Fitting a helical minibinder to a plant TIR domain

The chosen surface of this TIR domain-containing protein from Pentapetalae posed a problem of mixed chemistry. Hydrophobic side chains from helices and strands lay among charged residues and backbone polar groups, and a binder had to cover the former without depriving the latter of partners.

The target sequence was: MASSSSTRIWNYDVFLSFRGKDTRKTFLSHLHNALITRGIVTFKDDQELHIGDSISDELRGAIQTSRFAIVVISKNYASSRWCLDELRLIMELRMKKEIKVVPIFYGVEPSDVRHQR

The binder, 67 residues long, started as: MSDEEKIKKFQEEFRKELDKYMKELDEKIKDVLVEAFEVLARELGVERAREIREKSVESIKEQIKER

All structures below were computed, and every change in binding was predicted rather than measured. The starting design had no reliable placement on the target and served as the first running best. Substitutions always refer to the binder.

Following D31L+S56Y+E66I, predicted binding was reduced. An acid in helix 2 and a serine and an acid in helix 3 had become more hydrophobic residues. Neither version docked convincingly, so no contact could explain the decline.

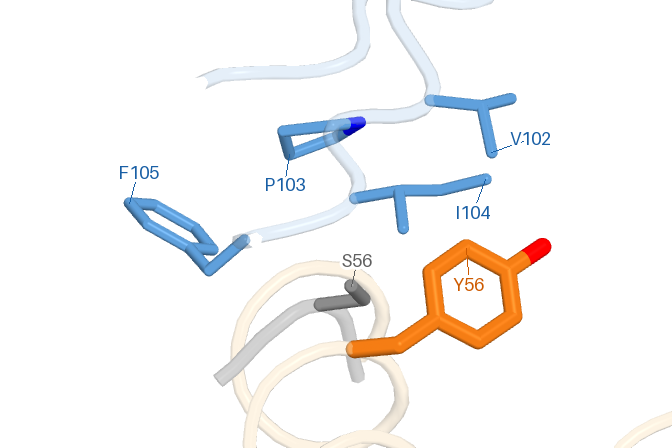
S56Y is shown near target V102, P103, I104 and F105, with the old side chain gray, the new one orange and target residues blue. Throughout, dashed lines are the polar contacts of just the one model drawn; a bond that most other predictions lack is treated as absent in the text.

Applied to the running best, V32I+L40I+I52L was binding-neutral in the prediction. These conservative exchanges in helices 2 and 3 adjusted aliphatic size and branching, but the binder still found no definite site and they were dropped.

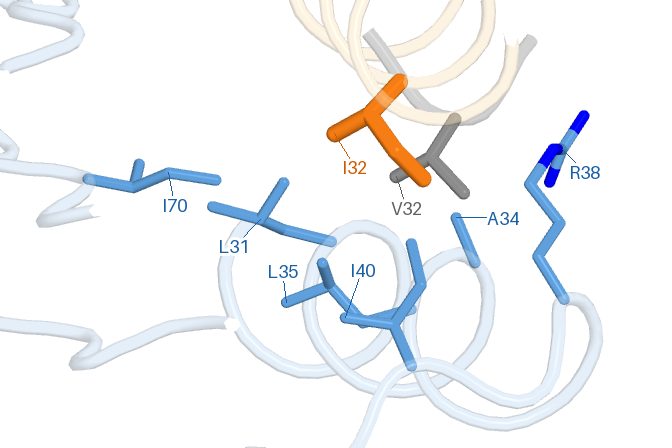
V32I is shown with target L31, A34, L35 and R38.

When L44V was tested, it was predicted to fall behind the running best. Valine is shorter than leucine and less suited to a helix, which may have mattered in helix 2, although there was no dependable interface to inspect.

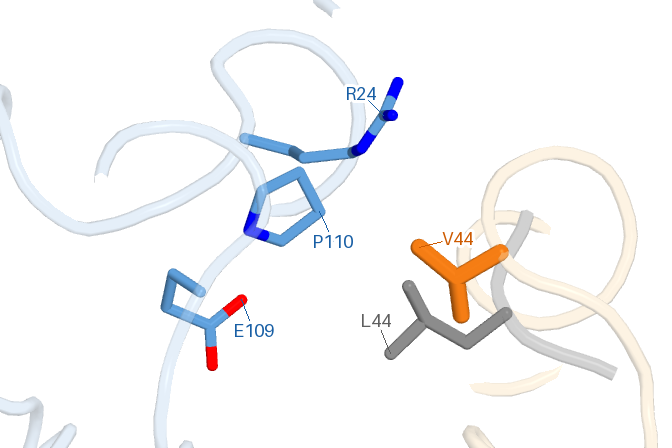
L44V is shown with target R24, E109 and P110.

After I29V+S59W+R67L, modelled binding was weaker. The design trimmed a helix 2 side chain, put a bulky ring on helix 3 and removed the terminal residue's positive charge. Its placement remained uncertain and the cause unresolved.

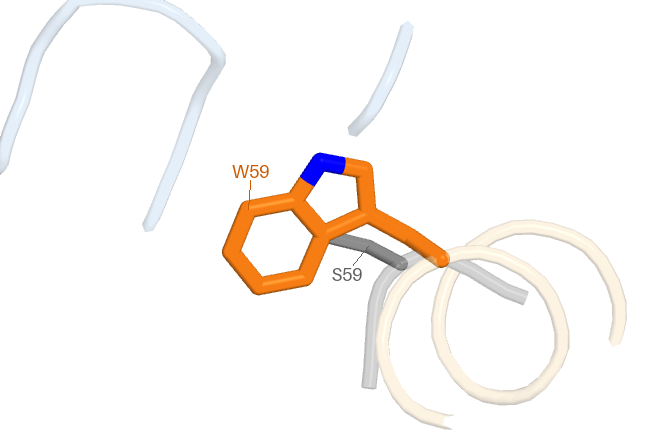
S59W is shown with the old binder superimposed on the new placement and no target residue near enough to draw.

S56T strongly favored predicted binding and gave a new running best. The binder now docked in a defined way, with T56 in helix 3 hydrogen bonding to the backbone of target strand residue P103. Serine also has a hydroxyl, so threonine's extra methyl group presumably helped by orienting it or filling space beside the strand.

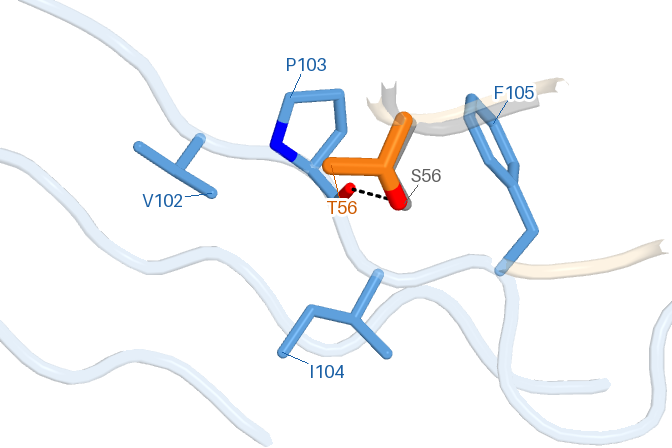
S56T is shown with target V102, P103, I104 and F105.

K9L+L25M+K28R came out far ahead in the calculation and was carried forward. Position 9 in helix 1 made no consistent target contact either way, and loop residue M25 lay against target F68 as leucine had. In helix 2, R28 retained lysine's packing against target R38 and I40 and its hydrogen bond to the R38 backbone, and also reached the G39 backbone. Arginine's several donors suit neighboring carbonyls, though no substitution was isolated. Binder M22, I29 and L33 also gained contacts with target K100, V14 and I70, respectively.

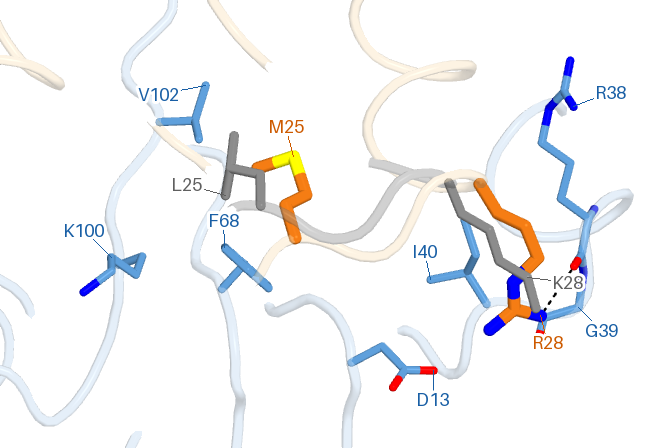
K28R and L25M are shown with target R38, G39, I40 and F68.

Following R67M, computed binding was essentially unaltered, and arginine stayed. Both side chains rested against target K97 from the binder's last position, suggesting that the charge contributed little there on balance.

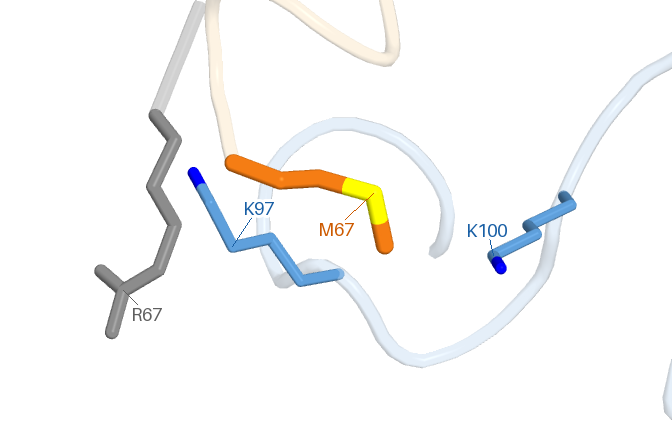
R67M is shown with target K97 and K100.

I29A+I60K+E66I strongly disfavored predicted binding, and the docking became unreliable. Binder I29 had filled a hydrophobic patch formed by target V14, I40 and F68, which alanine was probably too small to cover. In helix 3, I60 had only grazed target V101, while E66 had paired with target R94 and touched M95. Isoleucine could not form that salt bridge, offering a second plausible cause.

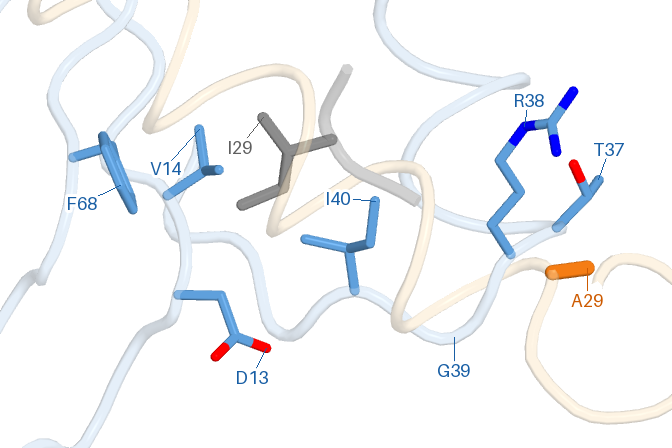
I29A is shown near target V14, I40 and F68, with the variant superimposed on the earlier design's placement.

When R28V+I29V+L33I was modelled, it landed far behind the running best, with no settled binding position. Valine at 28 had no side-chain donor for the target R38 and G39 backbone, and valine at 29 offered the hydrophobic patch less surface. Binder L33 had packed against target I70 and V102, and isoleucine changed that shape. All the new residues were beta-branched, which may also have strained helix 2.

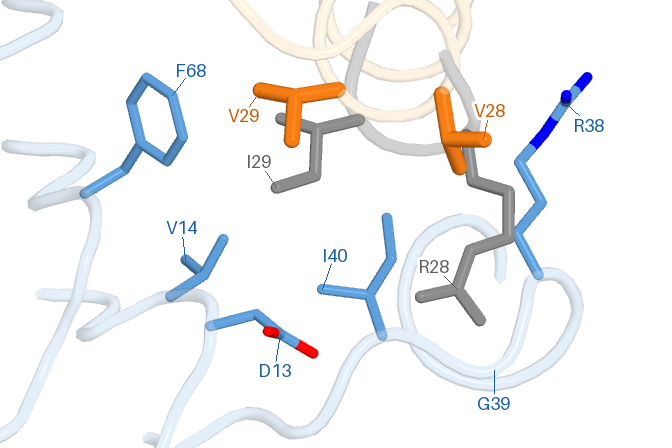
R28V and I29V are shown with target V14, R38, G39, I40 and F68.

With M25Q+R28N+V32I, predicted binding was greatly reduced and the defined interface disappeared. Glutamine put a polar group where methionine had met target F68, and asparagine probably lacked arginine's reach to the target backbone. Isoleucine added bulk where V32 had fitted against target A34 and L35. Any of these could have contributed.

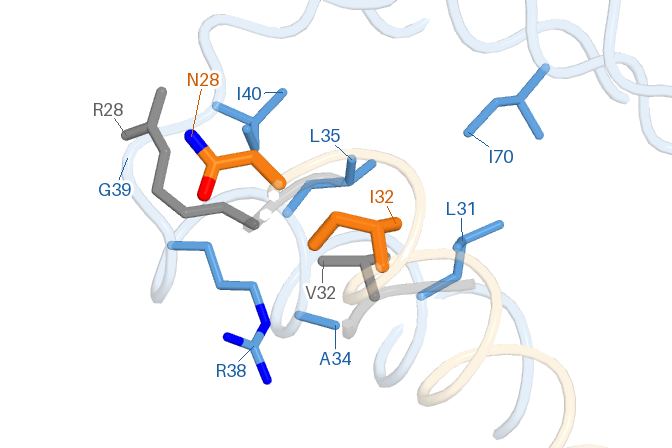
V32I and R28N are shown with target A34, L35, R38 and G39.

Applied alone, L40M was about neutral for modelled binding and was not adopted. Leucine in helix 2 had touched target F27 and Y106, whereas methionine kept only F27, and binder E66 lost its contact with target M95. The aromatic patch apparently accepted either hydrophobic side chain.

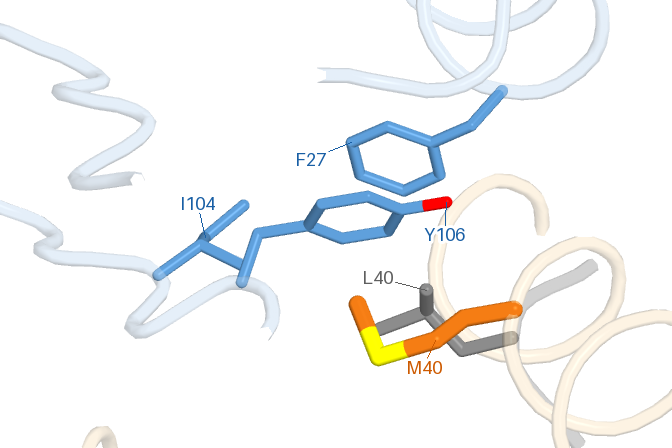
L40M is shown with target F27, I104 and Y106.

A36S+L40M+I64H+R67Q was predicted to come out ahead and became the running best. In helix 2, S36 kept alanine's contact with target F27 and added L31, while M40 this time met both F27 and Y106. Position 64 in helix 3 remained without a lasting target contact, and Q67 merely brushed target K97 and K100, removing a positive charge near those lysines. Binder V39 shifted from target F27 to T26, while binder L33 and E66 lost target I70 and M95, respectively. Since L40M alone had been neutral, the gain probably required at least one of the other substitutions.

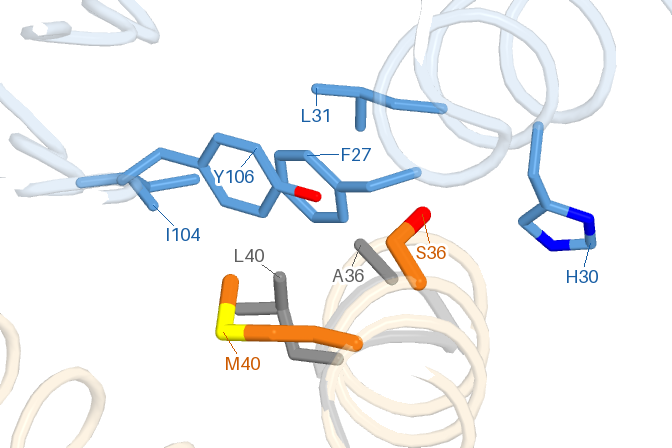
L40M and A36S are shown with target F27, L31 and Y106.

Following V39I+M40E+Q63N, expected binding fell sharply, leaving no trustworthy complex. Binder V39 had sat against target T26 and H30, where isoleucine needed more room. Glutamate brought a charge to the aromatic patch that had accepted leucine and methionine, probably at a desolvation cost. In helix 3, Q63 had lain along target R94 and V101 and hydrogen bonded to the V101 backbone, which the shorter asparagine might not reach.

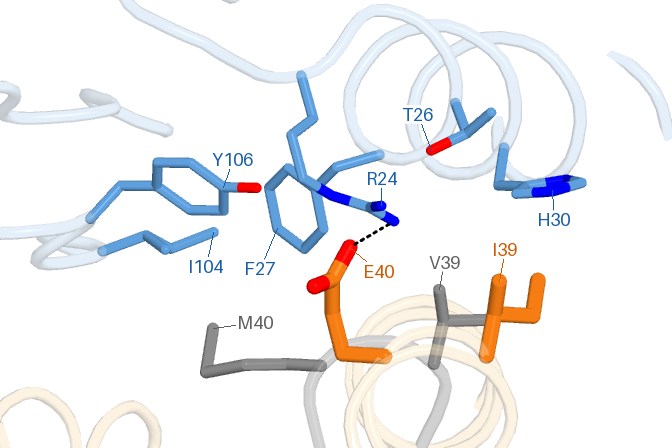
M40E and V39I are shown with target T26, F27, H30 and Y106.

M25L+R28K+Q67R, which restored the starting residues at those positions, heavily disfavored computed binding. L25 actually touched more of the target than methionine had, adding D13, I40 and R67 to F68. K28 kept the hydrogen bond to the target R38 backbone but no longer packed against that residue, and the binder's R67 brought a like charge near target K100. Binder M22 and I29 lost target K100 and V14, respectively, and binder D31 lost its salt bridge to target R38. These scattered losses and the repulsion plausibly outweighed leucine's wider contact.

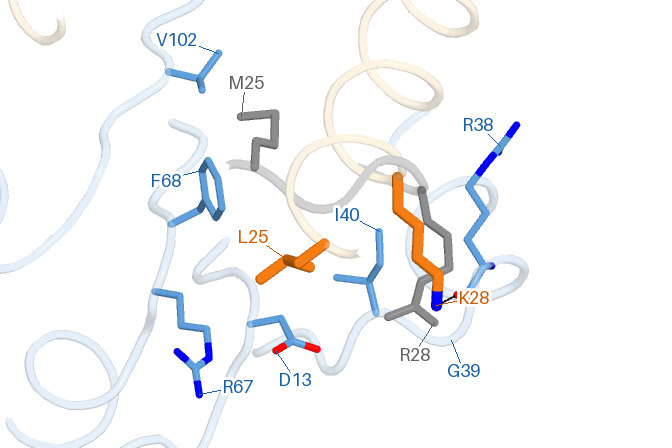
R28K and M25L are shown with target D13, R38, I40, R67 and F68.

When S36Y+L44N+S59T+E66Y was tested, the prediction put it far behind, without a credible docking. Tyrosine probably crowded the space by target F27 and L31, where alanine and serine had fitted. Binder L44 had only skimmed target Y106, S59 had rested against target P103, and E66 had made the R94 salt bridge and a backbone hydrogen bond with target K97. Added bulk at 59 or the lost charge at 66 could therefore also have hurt.

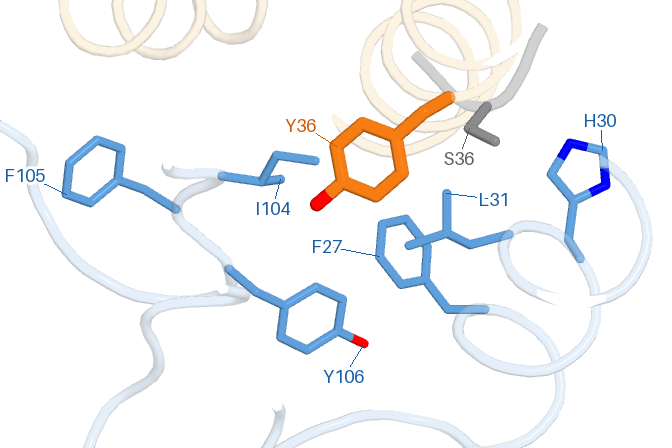
S36Y is shown with target F27, H30 and L31.

After I29T+V39N+M40K, predicted binding was much weaker and the binder's placement was again uncertain. Polar or charged groups replaced helix 2 side chains that had covered target V14, I40 and F68, then T26 and H30, and finally F27 and Y106. The simplest inference was that this face needed to stay largely hydrophobic.

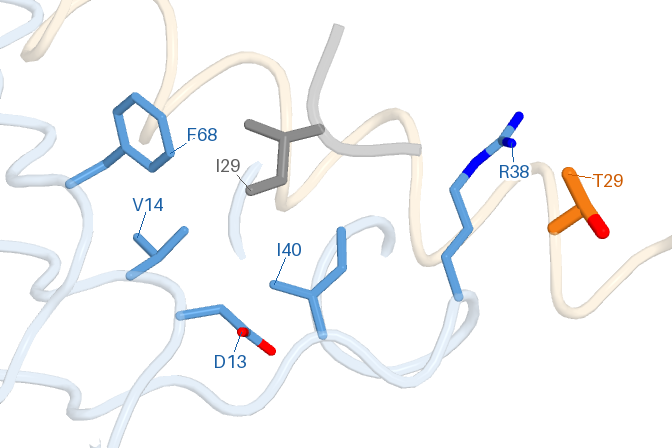
I29T is shown near target V14, I40 and F68, with the variant overlaid on the earlier design's placement.

E62A was binding-neutral in the model and was not kept. Both glutamate and alanine at this helix 3 position made only glancing contact with target R94. An acid near an arginine apparently offered little without a salt bridge.

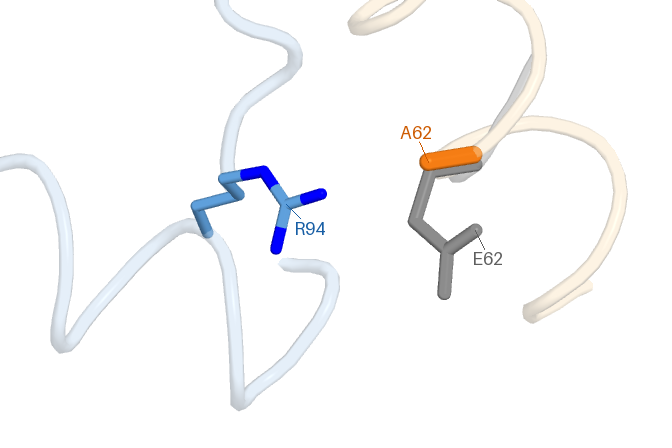
E62A is shown with target R94.

E35H+F37V+E66P finished far behind the running best in predicted binding. Binder E35 had packed against target H30 and paired with R38, F37 had covered target I104, and E66 had engaged target R94 and K97. None of the replacements held a steady contact, and proline may also have disturbed the end of helix 3. Binder L33, V39 and I52 gained hydrophobic contacts, but D31, S36 and V39 gave up others, and the rearrangement evidently did not compensate.

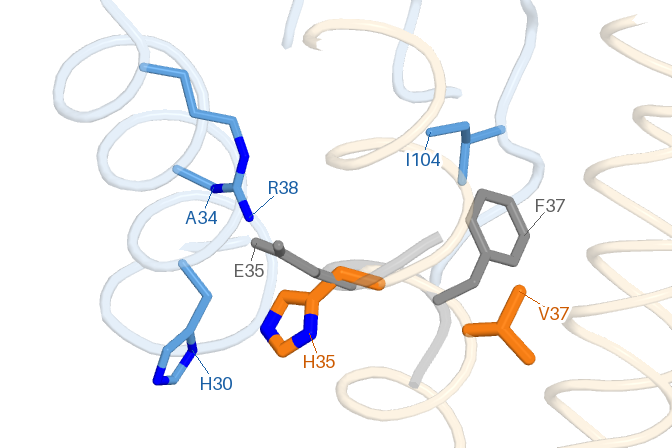
E35H and F37V are shown with target H30, R38 and I104.

The best design overall carried S56T, K9L+L25M+K28R and A36S+L40M+I64H+R67Q. It had a confidently modelled interface and was predicted to bind far better than the start.

Its sequence was: MSDEEKIKLFQEEFRKELDKYMKEMDERIKDVLVESFEVMARELGVERAREIREKTVESIKEQHKEQ

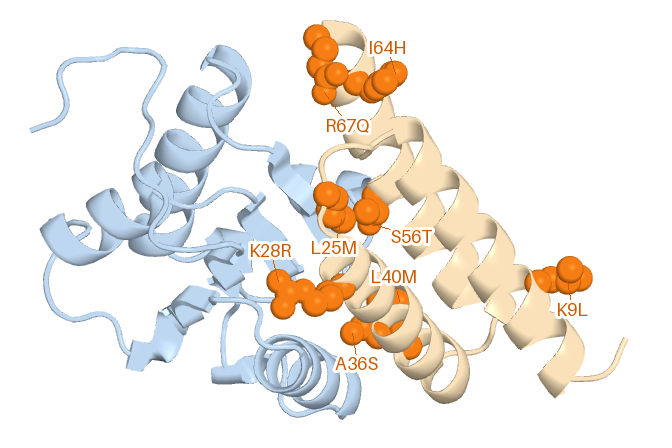
The final complex is shown with the target pale blue, the binder pale orange and side chains that differ from the start as orange spheres.

The predictions favored a binder whose helix 2 covered the target's hydrophobic patches: I29, beside loop residue M25, over target V14, I40 and F68, V32 against A34 and L35, L33 against V102, F37 against I104, and methionine or leucine at 40 against F27 and Y106. Position 36 appeared to need a small side chain.

They also favored polar groups with the right reach. Threonine at 56, the only gain traced to a single substitution, bonded to the target P103 backbone, while binder R28 and Q63 bonded to the backbone at R38 and V101. Binder D31 and E35 paired with target R38, and E66 with R94. Binder E43 bonded to target T26 and Y106, and R48 paired with E109, though neither was varied. The changes to avoid, inferred from combined substitutions, were shrinking or polarizing the hydrophobic contacts, adding bulk at 36, shortening the backbone-binding side chains and removing the salt-bridging acids.